Nanobody mutants against a blue copper domain protein

The surface covered by this binder is a patch of loops on a blue (type 1) copper domain-containing protein from unclassified Gemmatimonadota. The binder is a nanobody of 124 residues. All structures and binding effects described here are computed, not measured.

Target sequence: MRLSVRRSLTVLLLGAAFAVLSCSDSTAPNNAAVQVKDNTFDPASASVKAGGTVTWQWVGSAQHNVTWVNPSGTSDSPTQATGTYTRNFSGAGTYDYFCSLHGTATSGMRGSVAVQ

Starting nanobody: QVQLVESGGGLVQAGDSLTLSCAASGRTDSIIIMGWFRQHPGKEREFVASIDWSDGYPYYADSVKGRFTISRDDVKNMVYLQMNSLKPEDTAVYYCAAFVSSGRLRPGDADRYWGQGTQVTVSS

Predicted complex (target, then binder):
Amino acid sequence: MRLSVRRSLTVLLLGAAFAVLSCSDSTAPNNAAVQVKDNTFDPASASVKAGGTVTWQWVGSAQHNVTWVNPSGTSDSPTQATGTYTRNFSGAGTYDYFCSLHGTATSGMRGSVAVQ
Amino acid sequence: QVQLVESGGGLVQAGDSLTLSCAASGRTDSIIIMGWFRQHPGKEREFVASIDWSDGYPYYADSVKGRFTISRDDVKNMVYLQMNSLKPEDTAVYYCAAFVSSGRLRPGDADRYWGQGTQVTVSS
């Protein structure tokens, strides 16, 4: 129910997000995780340092995959309902992906990794 | 090795309803998901809806939730898209898609099959 939660808890989370942004301007983590939920990647945008590693963890019940818009020699994940998939990112840049079952490069179930 | 044939497209007025059908034939025993994508004039193909073949659970793009309903007949290997409350922005070529397990161990190993598309035009 959208109306039941709109007034109080959302405002507090926005305040915490400002503090995180202020801290994150100077560093990105060496490792990050993304949950593969039914029809969403959470977080939709992850960040790591160059040389860092991201791990996708399937936590839903449906089949999904990680399909890269620009693979650059990196294999897509298998199509699976459970398990993990890991990628190391050597170069700085933005790396876009999607689930080919539930999206395209520009619509639906999509995500990105920002490498700094 | 899967053939998909869409039908049911046409010209309708804004606010009308339309049902699209897609028949799958050939090697259909390993279908894992069927669904619908659409392509607006001058745009790339976008996701509309899908249905998990094992349990019939539907997924929808945000732009169609509450207006479109996907359903299946897994005996006849049919998938349907009921489109209600149609808007001019729903005008597109609609493509049926099937995702089939290939049995291969390589990443990204689900095979994807497309139909030829059916035009839906919604006039204001």

Residues are numbered sequentially along each chain, not by an antibody scheme. Each mutant is made from the running best and compared with it, beginning with the starting nanobody.

1. Y59Q replaces a tyrosine in the binder's CDR2 whose contacts are unknown, because the starting nanobody cannot be placed reliably on the target. Given Y59Q, the mutant is expected to roughly equal the running best in binding. Q59 lies against target D38 and A62, but these contacts bring no clear advantage, and the tyrosine stays.

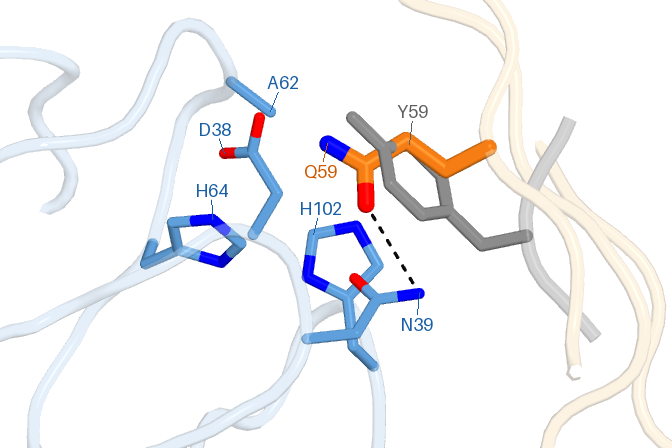
Y59Q with target D38, N39, A62, H64 and H102, showing the old side chain in gray, the new one in orange and target residues in blue. These views use one predicted model apiece and draw its polar contacts as dashes; some don't hold up in repeat predictions, and the text doesn't count them.

2. D52S exchanges a CDR2 aspartate, also without known partners, for a small neutral serine. The mutant shows a predicted loss of affinity. Its position on the target remains uncertain, so no contact explains the loss, and D52 is retained.

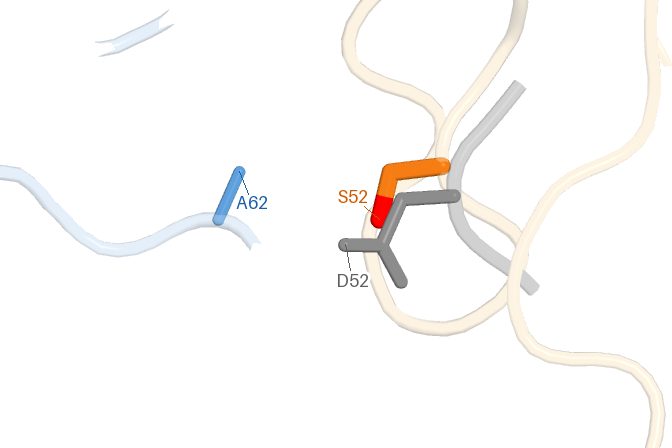
D52S on the binder, with target A62.

3. D52L gives the same unplaced aspartate a hydrophobic replacement of similar size. As modelled, this is a loss for binding, again without a dependable complex. Since serine and leucine both fall short, the aspartate's charge or hydrogen bonding may be useful, and it stays.

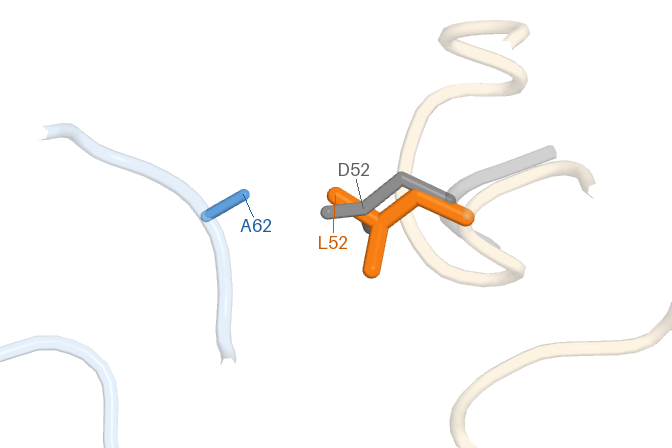
D52L on the binder, with target A62.

4. Y59W/F99V enlarges the CDR2 ring and swaps a CDR3 phenylalanine for valine, at positions with no assigned contacts in the starting nanobody. The predicted interaction with the target suffers. No clear binding arrangement emerges, and the two effects cannot be separated here. Neither mutation is kept.

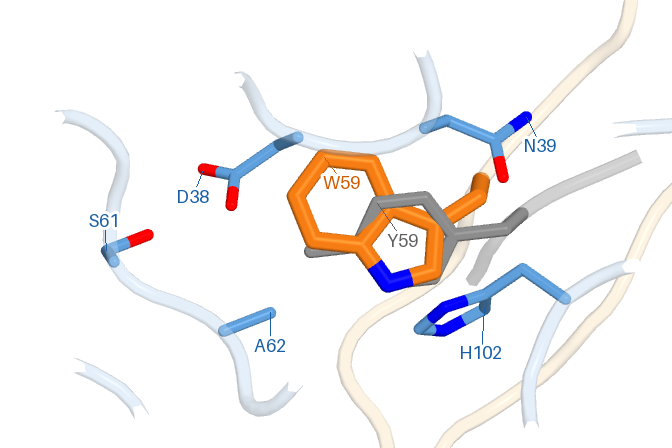
Y59W from the double mutant, with target D38, N39, S61, A62 and H102.

5. D109Y puts a tyrosine in place of a CDR3 aspartate whose contacts are undefined. The predicted outcome is a gain of affinity. Y109 rests against target D76, S77 and P78 and forms a hydrogen bond to the D76 backbone. The ring probably suits the proline surface, and removing a negative charge near target D76 may also help. This mutant becomes the running best.

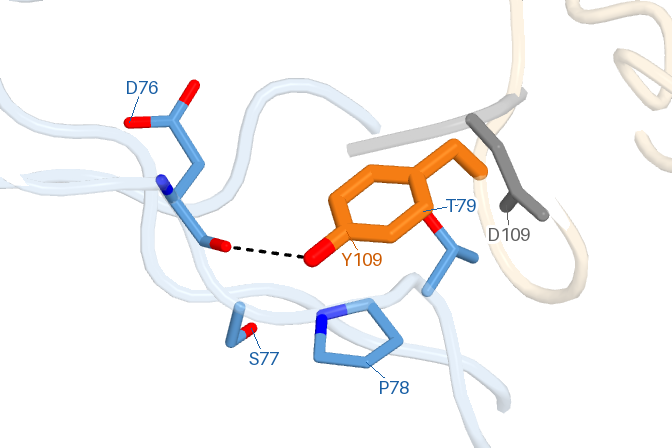
D109Y with target D76, S77, P78 and T79.

6. F99V, now alone, shortens the binder phenylalanine, which in the running best sits against target S100 and L101. It counts as a heavy loss for predicted binding. The nanobody no longer has a well-defined position, which suggests that the ring anchors it on the target leucine and that valine is too small to do so. F99 stays.

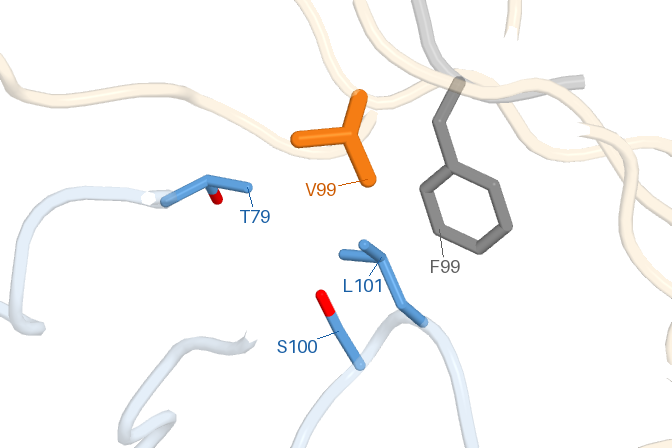
F99V with target T79, S100 and L101.

7. F99I/Y109F changes both the ring that meets target S100 and L101 and the tyrosine that lies along target D76 to P78. Given this pair, the mutant is expected to fall far short of the running best in binding. Its contacts cannot be assigned, and it is dropped. Losing the F99 ring is a plausible cause in light of mutant 6, but removal of the Y109 hydroxyl may contribute.

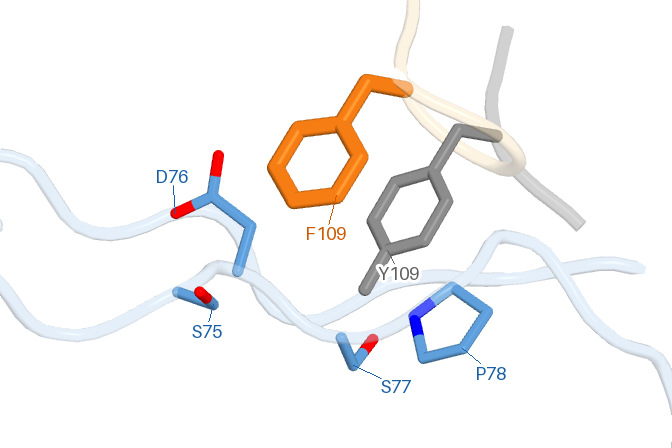
Y109F from the double mutant, with target S75, D76, S77 and P78.

8. I32K introduces a positive charge in CDR1, where the isoleucine only grazes target Q63 and T79. Predicted affinity comes out about level. K32 finds no lasting partner on the target, so the light isoleucine contacts appear to be worth little. The running best is unchanged.

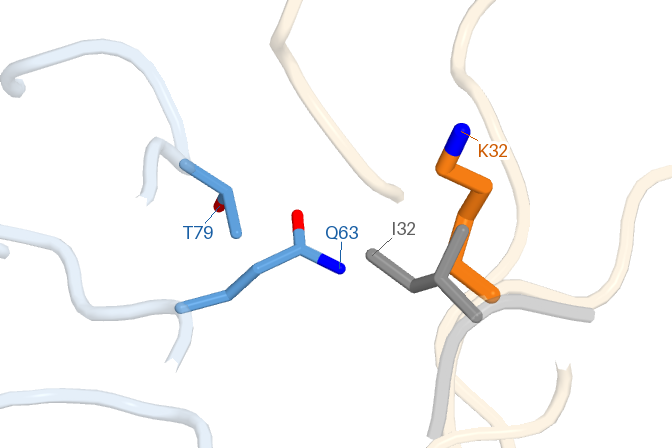
I32K with target Q63 and T79.

9. I32N/A110S makes two binder residues polar: I32, at the fringe of target Q63 and T79, and A110 in CDR3, which just reaches T79. In the prediction, the pair is a loss for binding. N32 brushes only Q63, and S110 still makes minimal contact with T79. The polar groups may shed water without gaining hydrogen bonds in return, though neither can be blamed individually. Both are discarded.

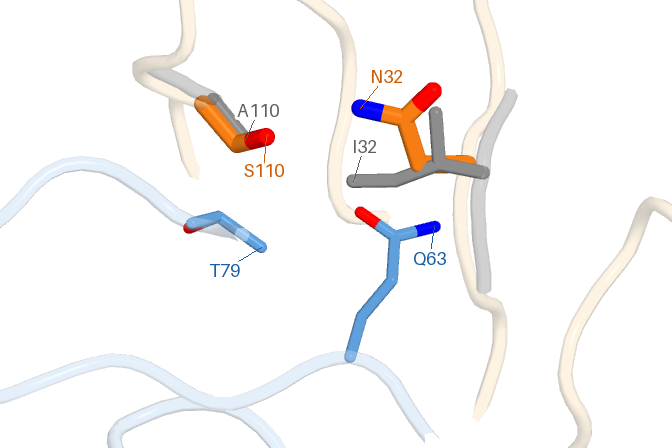
I32N/A110S with target Q63 and T79.

10. A110T places a larger, branched side chain where alanine skims target T79. The modelled interaction with the target benefits. T110 now packs against T79, and binder I33 gains a contact with target H102. The added bulk probably fills a gap that alanine leaves open. A110T joins D109Y in the running best.

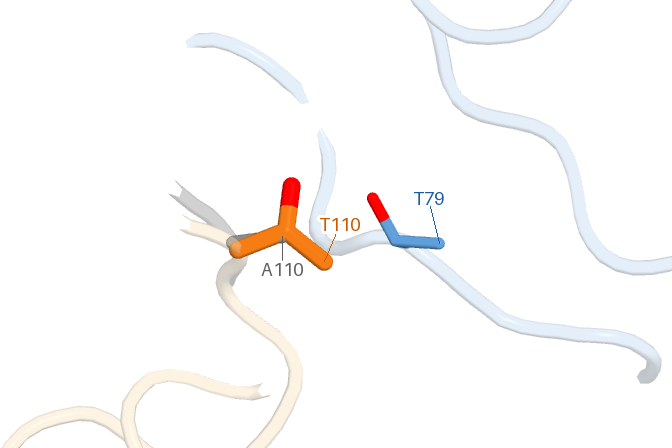
A110T with target T79.

11. F99E substitutes an acid for the ring resting on target S100 and L101. The predicted outcome is a large loss of affinity, with no trustworthy placement of the binder. A carboxylate is costly to bury against leucine and offers none of the ring's flat surface, which may explain the drop. The mutation is not kept.

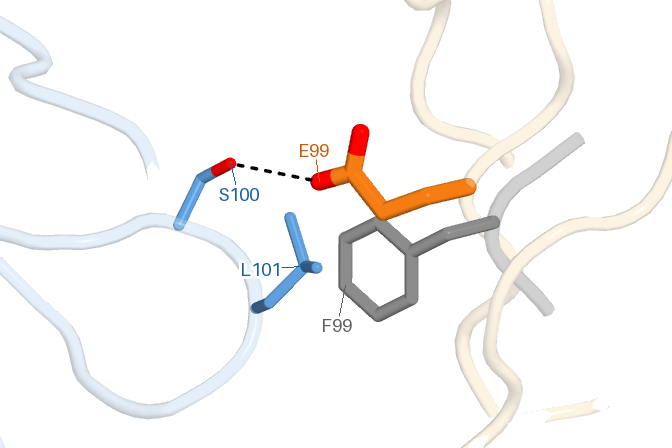
F99E with target S100 and L101.

12. F99L puts an aliphatic side chain at the same contact with target S100 and L101. It rates as a major setback for predicted binding, and the geometry of the complex again becomes uncertain. Hydrophobic character alone seems insufficient, pointing to a need for the size or flatness of phenylalanine. F99 remains.

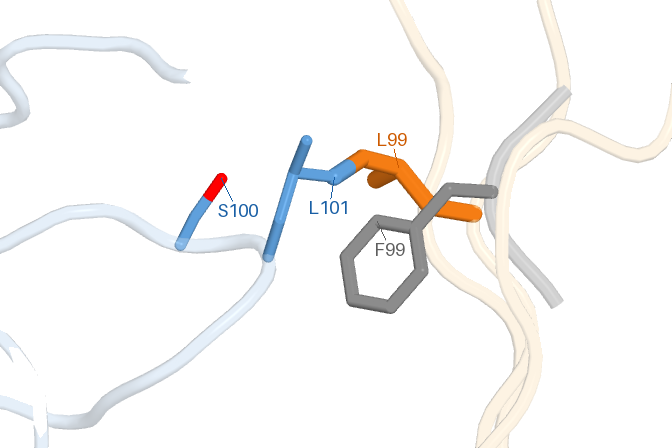
F99L with target S100 and L101.

13. Y57S trims a CDR2 tyrosine that has no persistent contact with the target. Given Y57S, the mutant is expected to surpass the running best in binding by a wide margin. S57 has no stable target partner either, and a backbone hydrogen bond between binder R45 and target T104 disappears. The contacts do not explain the gain, although an indirect effect on the shape of CDR2 is possible. Y57S is carried forward.

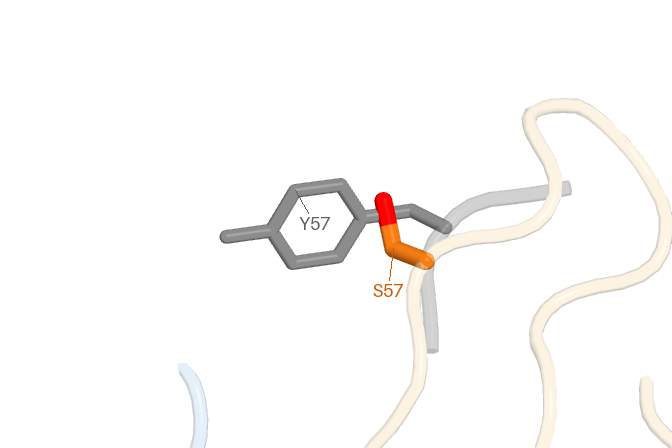
Y57S, with no target residue near enough to be drawn.

14. F99V is made again, now alongside S57 and T110, with the phenylalanine still lying on target S100 and L101. The mutant shows a large predicted loss of affinity. V99 keeps the L101 contact but loses S100, while binder R112 gains a hydrogen bond to the target S100 backbone. That bond apparently cannot make up for the ring's broader packing, and the running best stands.

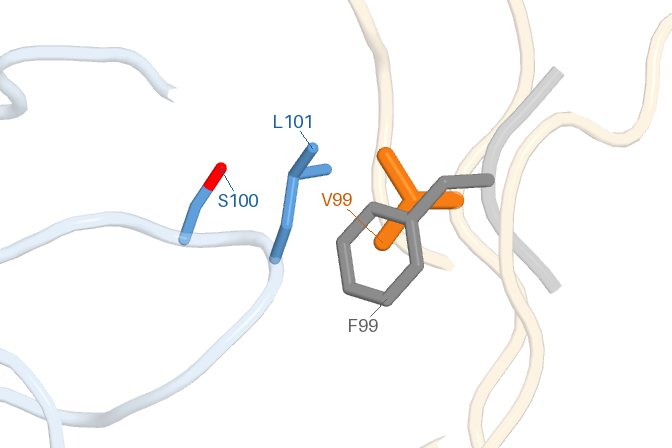
F99V with target S100 and L101.

15. I33N/T110V alters a CDR1 isoleucine touching target L101 and H102, together with the threonine against target T79. As computed, the pair is a gain for binding. N33 retains L101 but gives up H102, and V110 stays against T79. Valine resembles threonine in shape, so that contact seems not to need a hydroxyl. The contacts do not reveal which mutation brings the gain, and both enter the running best.

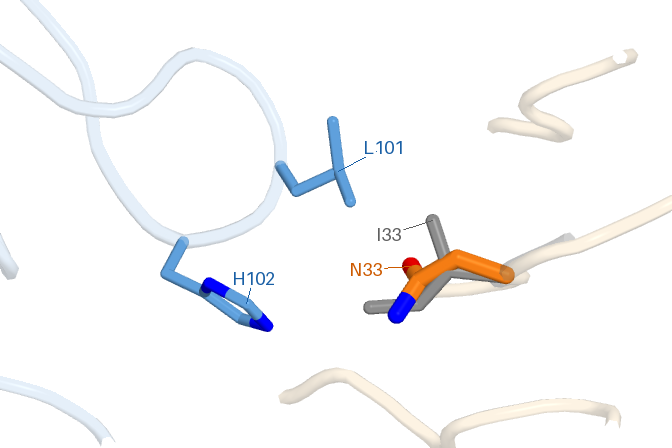
I33N from the double mutant, with target L101 and H102.

16. Y59L replaces the CDR2 tyrosine, which now lies against target N39 and H102. The predicted interaction with the target suffers. L59 touches the same two residues, but binder V110 loses its packing on target T79. Hydrogen bonds involving backbone atoms appear from binder R45, Y60 and Y109 to target T104, N39 and D76, respectively. These scattered changes suggest that the nanobody shifts into a less favorable fit despite the added bonds. Y59 is retained.

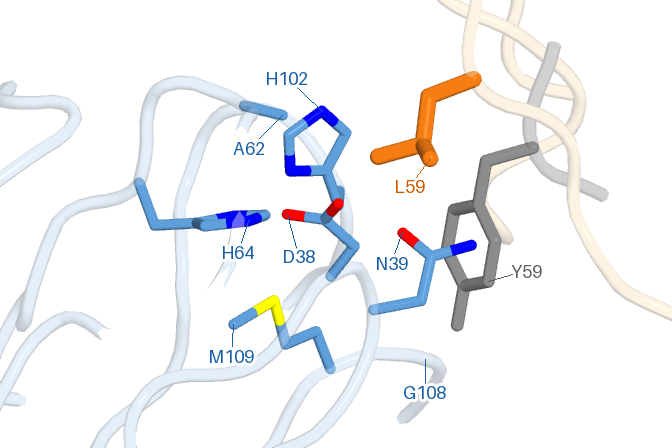
Y59L with target D38, N39, A62, H64, H102, G108 and M109.

The best design overall is mutant 15, which carries I33N/Y57S/D109Y/A110V relative to the start. It is predicted to bind far better than the starting nanobody, and its interface is modelled with confidence.

Final nanobody: QVQLVESGGGLVQAGDSLTLSCAASGRTDSIINMGWFRQHPGKEREFVASIDWSDGSPYYADSVKGRFTISRDDVKNMVYLQMNSLKPEDTAVYYCAAFVSSGRLRPGYVDRYWGQGTQVTVSS

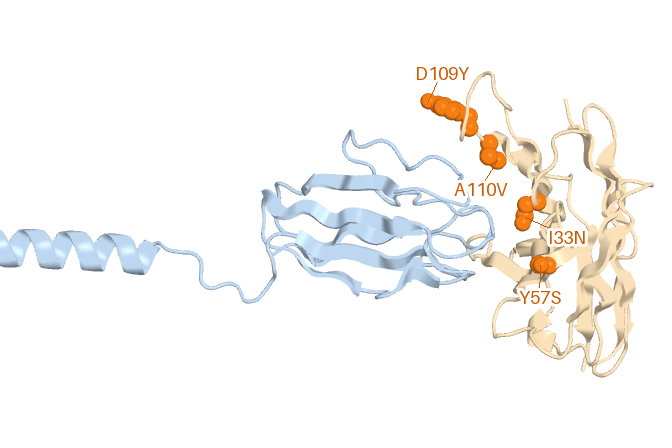
The final complex, with the target in pale blue, the binder in pale orange and side chains that differ from the start as orange spheres.

The predictions favor a binder that covers the target loop from S100 to S107. Binder F99 meets target S100 and L101, N33 also meets L101, and Y59 lies on target N39 and H102. The nanobody framework contributes as well: F37 sits against target T104, while F47 covers target H102 and G103 and makes a backbone hydrogen bond to S107. A second point of attachment is target T79, whose backbone pairs with that of binder G108 and which also packs against binder V110.

In the binder, the strongest predicted preference is for phenylalanine at 99. A compact branched residue, threonine or valine, suits 110. Tyrosine is favored over leucine at 59, although glutamine is about level with it in the starting nanobody. Tyrosine is favored over aspartate at 109 and serine over tyrosine at 57, even though neither position is among the final design's steady contacts. Asparagine at 33 is supported only in combination with V110. The predictions argue against aliphatic or acidic replacements for F99, against serine or leucine in place of D52, and against giving up packing in exchange for extra hydrogen bonds.